# Reading a nanobody interface on 8-oxo-dGTP diphosphatase

The target is an 8-oxo-dGTP diphosphatase from the Bacteroidota/Chlorobiota group. The site centres on a glutamate-rich helix, flanked by loops and strands.

Target sequence: MQRGNGWCHLPDTRPEPLSHSHTGEAMFDEQDELVRVAVAVIRKDEEVLICQRGINHRYGLKWEFPGGKTIPGETLVECLERELWEEINIEPVKPKELKTIQATYPDGGNFLITFFLVTEFTGELENKVFEDIKWVHPDNISQYEMLQGSVPILPYLK

Starting nanobody: EVQLQASGGGFVQPGGSLRLSCAASGSTISRYSIGWFRQAPGKEREFVSAILGYRPSRSYYADSVKGRFTISRDNSKNTVYLQMNSLRAEDTATYYCAPVGGGGWIDPYRYWGQGTQVTVSS

Backbone model:
Amino acid sequence: MQRGNGWCHLPDTRPEPLSHSHTGEAMFDEQDELVRVAVAVIRKDEEVLICQRGINHRYGLKWEFPGGKTIPGETLVECLERELWEEINIEPVKPKELKTIQATYPDGGNFLITFFLVTEFTGELENKVFEDIKWVHPDNISQYEMLQGSVPILPYLK
Amino acid sequence: EVQLQASGGGFVQPGGSLRLSCAASGSTISRYSIGWFRQAPGKEREFVSAILGYRPSRSYYADSVKGRFTISRDNSKNTVYLQMNSLRAEDTATYYCAPVGGGGWIDPYRYWGQGTQVTVSS
Repeated sequence: MQRGNGWCHLPDTRPEPLSHSHTGEAMFDEQDELVRVAVAVIRKDEEVLICQRGINHRYGLKWEFPGGKTIPGETLVECLERELWEEINIEPVKPKELKTIQATYPDGGNFLITFFLVTEFTGELENKVFEDIKWVHPDNISQYEMLQGSVPILPYLK
Repeated sequence: EVQLQASGGGFVQPGGSLRLSCAASGSTISRYSIGWFRQAPGKEREFVSAILGYRPSRSYYADSVKGRFTISRDNSKNTVYLQMNSLRAEDTATYYCAPVGGGGWIDPYRYWGQGTQVTVSS
């Protein structure tokens, strides 16, 4: 059974933790870089697709929009294309940048999140990595425990 | 569930070459975008290269390895390769392969497996 973001669940064996990711550190250093993230607000009729994070991931079982972090050299649109194919088996057609927000999480993660509106895609929607996926009307999203970084986009969904 | 095993490391002189292998089992490697990462003792794990599953020939490289390293995929062998040429002392590290979706490669709690050691003697 696949869980989370399509990753194999393997224990961490790194000899030293990263300074920005190390629990117990008081603060980020003075020059923390923002992690760039691309996410998709995928609409079908009046509904949007929300996806439940796997239990093996940070903030597991919370709901989010599909997407992920860029890799070095990747544009945001390339990142969106890769993540949507990897996670739900689709390719967006002419995604439109909707909003960029900055999110800082309690564990010190600091992200620049760009939301893309996706009203057309190719491929057959398939849940490849999430605990669950659902089409929901924006009026009903409050019934779901949404990941903190997703909350600021909700007013823009009407 | 996909399981990935990195191999092919060894000792090499500066300027030499090695080819690392990332063999997949339990699933088809072309369903994933695969990345190589490395970690030297006392340093943070860093991105080296990635090859995308959904679009053939789209590949990415860290600036420090561009022009020297080439990532490739052989679907018939269910394996991703990292060809490392013109090796330098600073390439000495344990090398790991992992899927890159969701950006989990920067998650400190992610299991990375044993990896394969590359040592470039200066």

Numbering is sequential along each chain, with no antibody scheme. All structures and changes in binding here are computed, and none has been checked by experiment.

At the start, the binder's CDR1 and CDR2 meet the target helix around E78 to E86, while framework F47 and Y60 cover the target loop from I71 to E74. CDR3 reaches both. Every swap is in the binder, and each variant is built on and compared with the running best.

## Y to V at position 54, R to T at position 58

This CDR2 pair is expected to give a weaker binder. Valine keeps the tyrosine's contact with target R82 and W85 but loses E81. Short, neutral threonine gives up the arginine's salt bridge to E81 and its contact with E78. Retreating from these acids plausibly hurts, though neither swap is isolated.

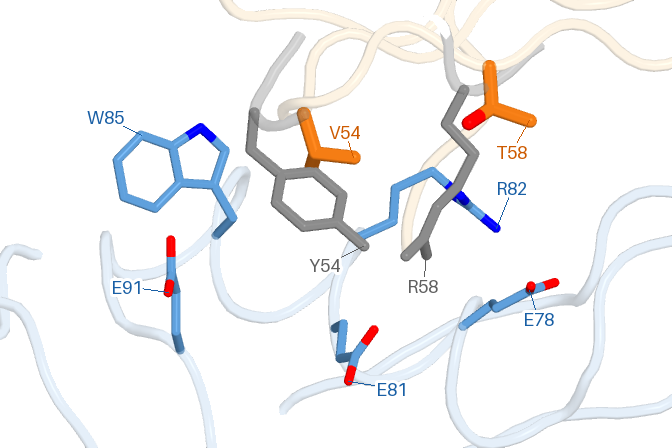
Y to V at 54 and R to T at 58 near target E78, E81, R82 and W85, with old side chains gray, new ones orange and target residues blue. Throughout, dashed lines are the polar contacts of just the one model drawn; only those that persist from model to model count as bonds in the text.

## G to R at position 101

With this single CDR3 swap, the design is expected to be a stronger binder. Glycine only skims the target, whereas arginine lies against target E86, E87 and V129. A long, positive side chain probably suits this acidic patch, although no salt bridge appears. The variant becomes the running best.

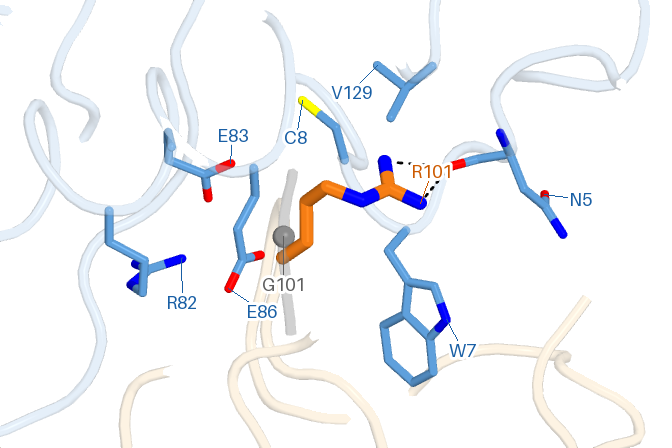
G to R at 101, with target R82, E83, E86 and V129.

## Y to R at position 32, R to K at position 58

A weaker binder is expected. At CDR1 position 32, either residue only grazes target E86. Lysine at 58 retains the charge, but its salt bridge goes to target E78 instead of E81, and binder V100 loses target R82. Charge alone may not replace arginine's reach and broad tip.

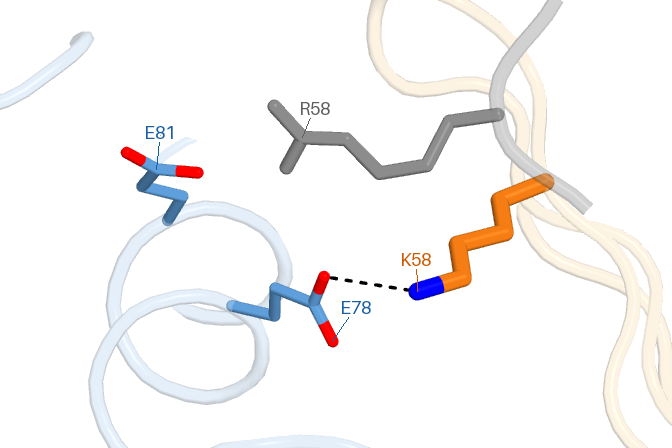
R to K at 58, beside target E78 and E81.

## Y to F at position 54, G to Y at position 102

These swaps are expected to weaken the binder. Phenylalanine stays against target W85 but lacks the hydroxyl that, in the running best, hydrogen-bonds to target E91. In CDR3, tyrosine at 102 trades a backbone hydrogen bond to target E83 for contact with H57 and V129, while binder R101 loses V129. Which change matters is unresolved.

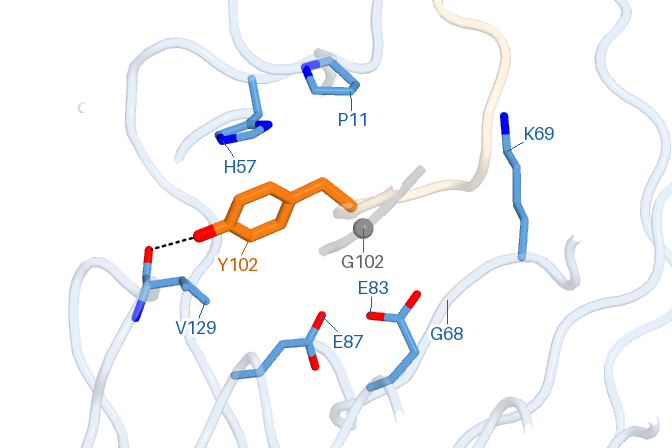
G to Y at 102, with target H57, E83 and V129.

## L to G at position 52, D to Y at position 107

Here the expectation is a stronger binder, and both swaps carry forward. Glycine in CDR2 gives up leucine's contact with target R82. Tyrosine in CDR3 replaces an aspartate that has lost steady contact, but merely brushes target R53, H57, E64 and F130.

The gain may be indirect: the binder shifts, and its R31 settles against target W85 and E86, hydrogen-bonding to the W85 backbone.

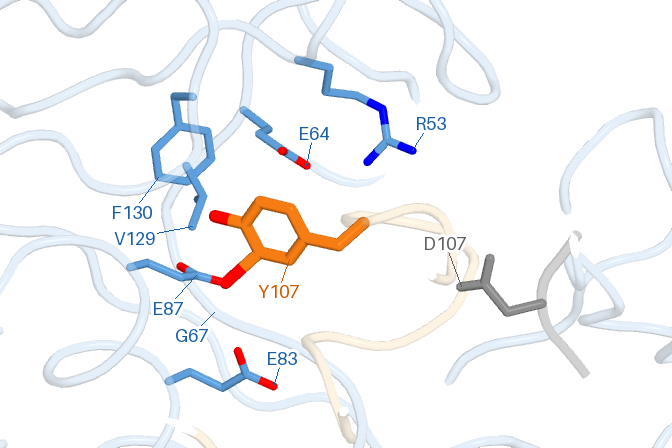
D to Y at 107 near target R53, E64 and F130, with the old binder overlaid on the new pose.

## G to I at position 53, Y to V at position 54, Y to N at position 111

This variant is expected to be a much weaker binder. It cannot be placed reliably, so its contacts are unknown. Beforehand, G53 skims target W85, Y54 meets target E81, W85 and E91, and Y111 in CDR3 has no lasting contact. Adjacent branched residues might strain CDR2, but that is conjecture.

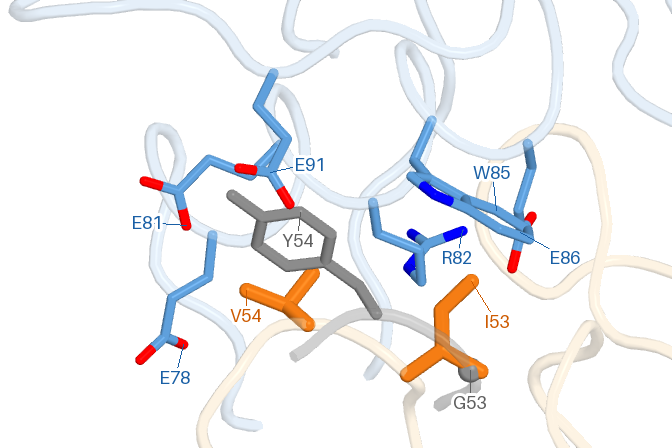
G to I at 53 and Y to V at 54, with target E81, W85 and E91.

## R to K at position 31, Y to W at position 107, Y to D at position 111

The expected result is a much weaker binder. In CDR1, R31 lies against target W85, E86 and K128 and hydrogen-bonds to N89 and the W85 backbone. Lysine manages only a glancing touch on W85, and binder Y32 loses target E86. Neither new CDR3 residue holds a contact. CDR1 shows the clearest loss, though the cause is not isolated.

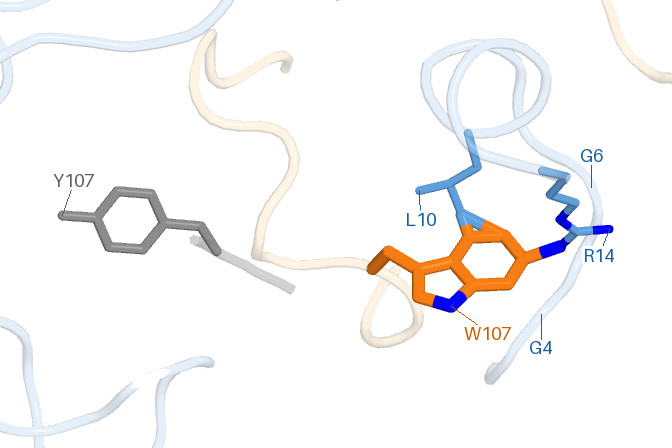
Y to W at 107 with target G4, G6, L10 and R14, the old binder overlaid on the new pose.

## R to W at position 31, Y to I at position 109

Together these are expected to make a much weaker binder. Tryptophan rests against target W85 but makes none of arginine's hydrogen bonds, and binder Y32 loses target E86. In CDR3, isoleucine leaves tyrosine's partners, target W7 and C8, and just grazes E16. The rigid indole may fit the helix end poorly.

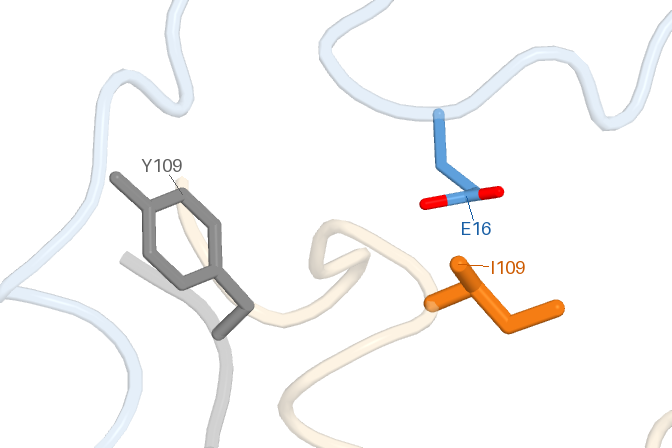
Y to I at 109 near target E16, with the old binder overlaid on the new pose.

## S to T at position 33, S to D at position 57, Y to D at position 107

This combination is expected to be a stronger binder and becomes the running best. Threonine in CDR1 keeps serine's hydrogen bonds to target E86 and adds contact with R82, plausibly through its extra methyl. Position 57 in CDR2 stays uninvolved, and the restored D107 only skims target P11 to T13.

Binder V100, R101 and W105 also regain target R82, V129 and P72, respectively. No single swap can be credited.

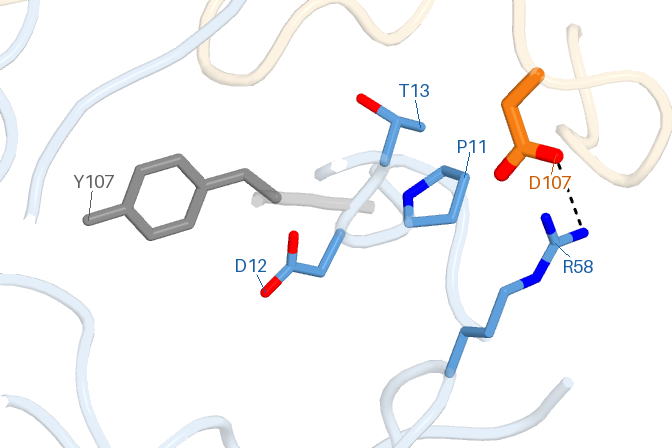
Y to D at 107 near target P11, D12 and T13, with the old binder overlaid on the new pose.

## V to I at position 100, R to F at position 101

Expect a weaker binder from this CDR3 pair. Isoleucine keeps target I71 but loses R82. Phenylalanine gives up target E87 and V129, only brushing E83 and E86, and CDR1 loses contacts too. An uncharged ring seems a poorer match for this acidic patch than arginine.

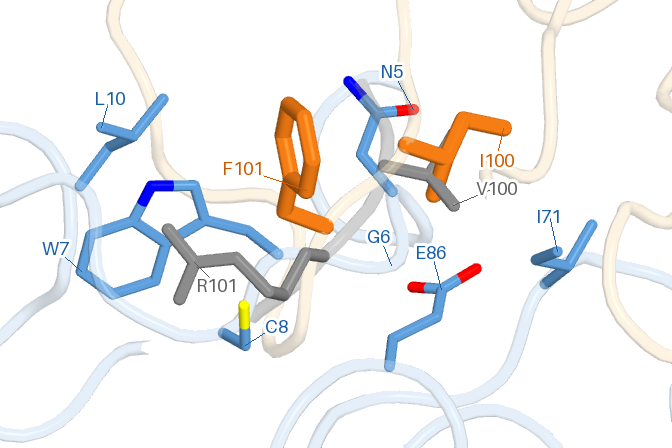
V to I at 100 and R to F at 101, with target W7, I71 and E86.

## R to K at position 31, P to T at position 99, Y to W at position 111

A much weaker binder is expected from these swaps. Lysine again reduces arginine's network to a light touch on target W85. In CDR3, positions 99 and 111 lose faint contacts with target L10 and H9. The binder adopts a different pose, and removing proline may also loosen the loop.

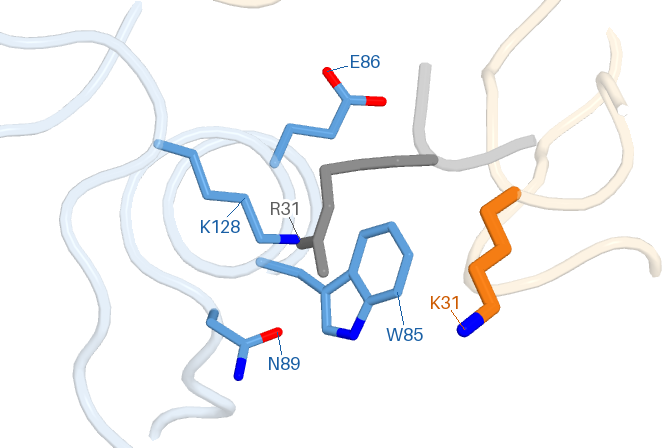
R to K at 31, with target W85, E86, N89 and K128.

## Y to L at position 54, Y to N at position 109

The variant is expected to be an equally strong binder and is not adopted. Leucine still meets target W85 and E91 without the hydrogen bond, suggesting that this bond is dispensable. Asparagine at 109 leaves the target's R58 and just brushes its N56, at no evident cost.

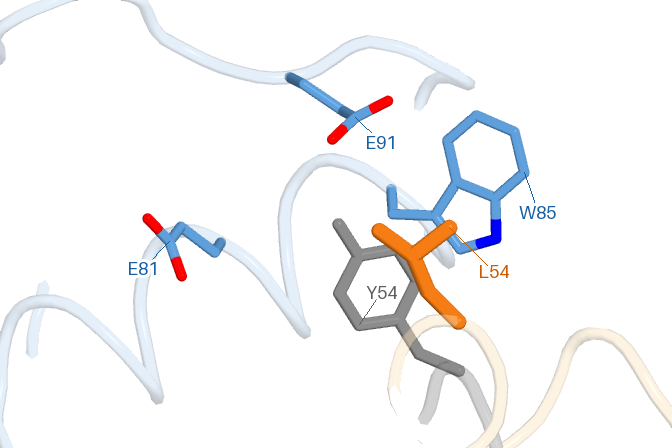
Y to L at 54, with target E81, W85 and E91.

## Y to E at position 111

Binding strength is expected to stay about the same. Tyrosine only grazes target H9, and glutamate makes no lasting contact, so this position appears peripheral. The running best stands.

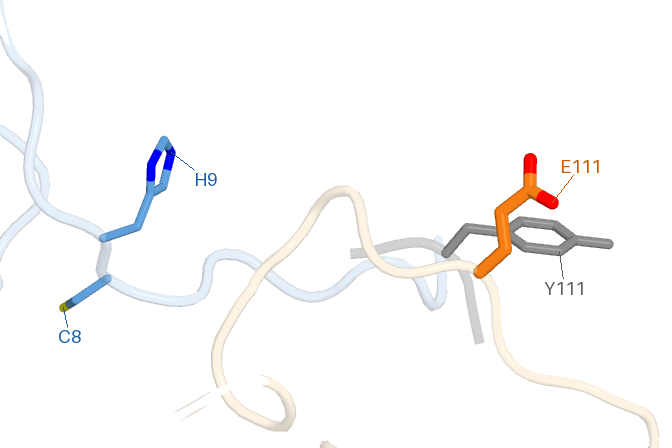
Y to E at 111, near target C8 and H9.

## A to I at position 50, G to D at position 104

This pair is expected to yield a much weaker binder. In CDR2, alanine sits against target I71, yet the larger isoleucine hardly reaches it, and binder F47 loses I71 too. In CDR3, aspartate meets target H57 where glycine skimmed T13. New CDR2 salt bridges to target E78 and E81 do not compensate. Added bulk may push the binder off I71.

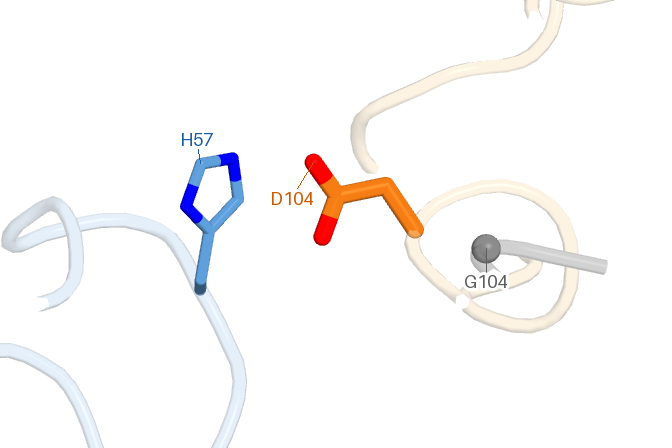
G to D at 104 near target H57, with the old binder overlaid on the new pose.

## Y to F at position 109

Removing this hydroxyl is expected to leave a comparable binder, and the swap is not kept. Contact with the target's R58 disappears, as do some contacts from binder V100, R101 and W105. The contacts don't explain why this costs so little.

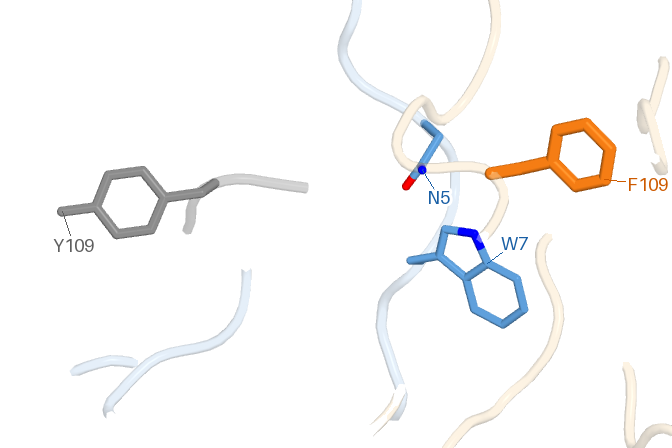
Y to F at 109, with target N5 and W7.

## R to K at position 31, T to I at position 33, G to P at position 102

These are expected to produce a much weaker binder, with no reliable placement. Each removes a hydrogen-bonding residue: R31 bonds to target W85 and N89, T33 to E86, and the G102 backbone to T13 and E83. Isoleucine has no hydroxyl and proline no backbone NH, so several losses may add up.

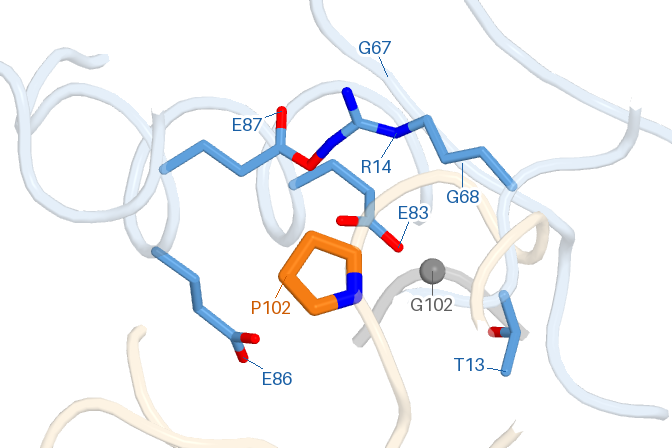
G to P at 102 near target T13 and E83, with the variant overlaid on the earlier pose.

## R to S at position 31, Y to H at position 32, G to M at position 102

This variant is expected to be a similarly strong binder and is not carried forward. Serine and histidine only graze target E86, abandoning R31's network. Methionine exchanges glycine's backbone hydrogen bonds for contact with target W7 and K69. That may compensate, but either way R31 and G102 are not strictly required.

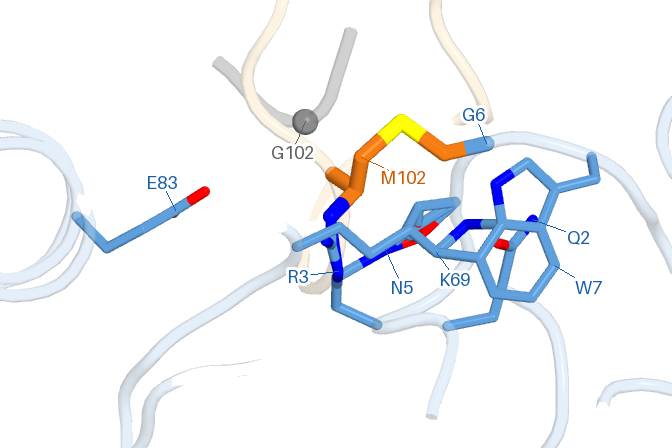
G to M at 102, with target W7, K69 and E83.

## R to G at position 58, G to S at position 104, R to Y at position 110

The design is expected to become a much weaker binder. Glycine at 58 forfeits target E78 and the E81 salt bridge, and binder Y60 loses its hydrogen bond to E78. In CDR3, serine only brushes target K69, while position 110 stays loosely near L10. Losing these acidic partners is a plausible cause, though the binder also shifts.

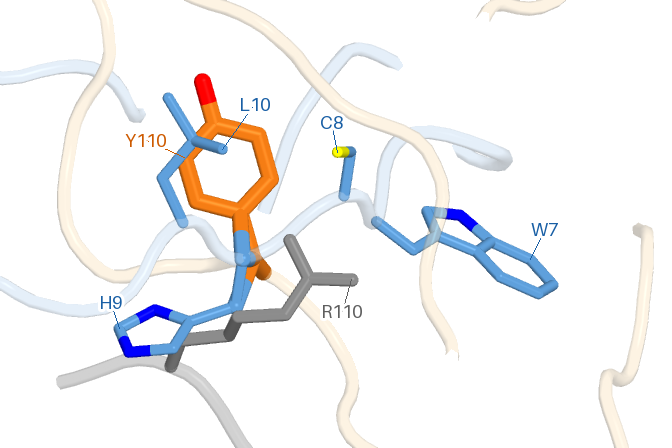
R to Y at 110 near target W7, H9 and L10, with the old binder overlaid on the new pose.

## The overall best design

The best design carries S to T at position 33, L to G at 52, S to D at 57 and G to R at 101. It is expected to be a much stronger binder than the start, and its interface is predicted with confidence.

Final sequence: EVQLQASGGGFVQPGGSLRLSCAASGSTISRYTIGWFRQAPGKEREFVSAIGGYRPDRSYYADSVKGRFTISRDNSKNTVYLQMNSLRAEDTATYYCAPVRGGGWIDPYRYWGQGTQVTVSS

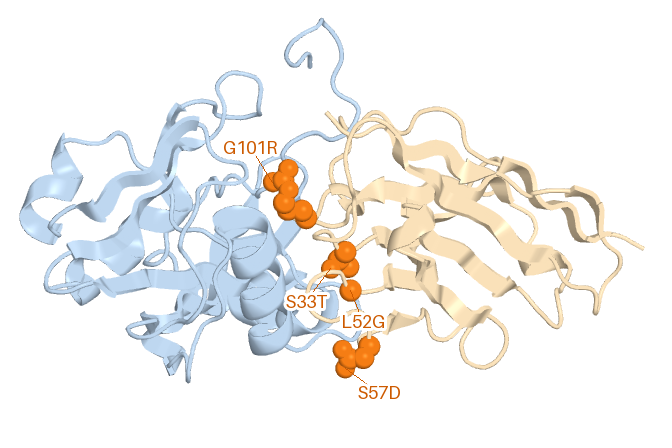
The final complex, target pale blue and binder pale orange, with side chains that differ from the start as orange spheres.

## What this target wants from a binder

The predictions favor long, positive side chains facing the acidic helix. Binder R101, against target E87 and V129, is the only improvement isolated by a single swap. Binder R58 bridges to target E81, and every variant replacing it is predicted weaker, though always alongside other swaps.

Around target W85 and E86, they favor binder R31, a small hydroxyl-bearing residue at 33, and tyrosine or leucine at 54. Variants with lysine or tryptophan at 31 fare badly, while one with serine holds level.

The target's I71 and P72 suit the hydrophobic surface of binder F47, A50, V100 and W105, with Y60 hydrogen-bonding to target E78. The predictions lean against enlarging binder positions 50, 53 and 104 or placing proline at 102, although these appear only in combinations. Positions 109 and 111 tolerate some swaps but show no predicted gain.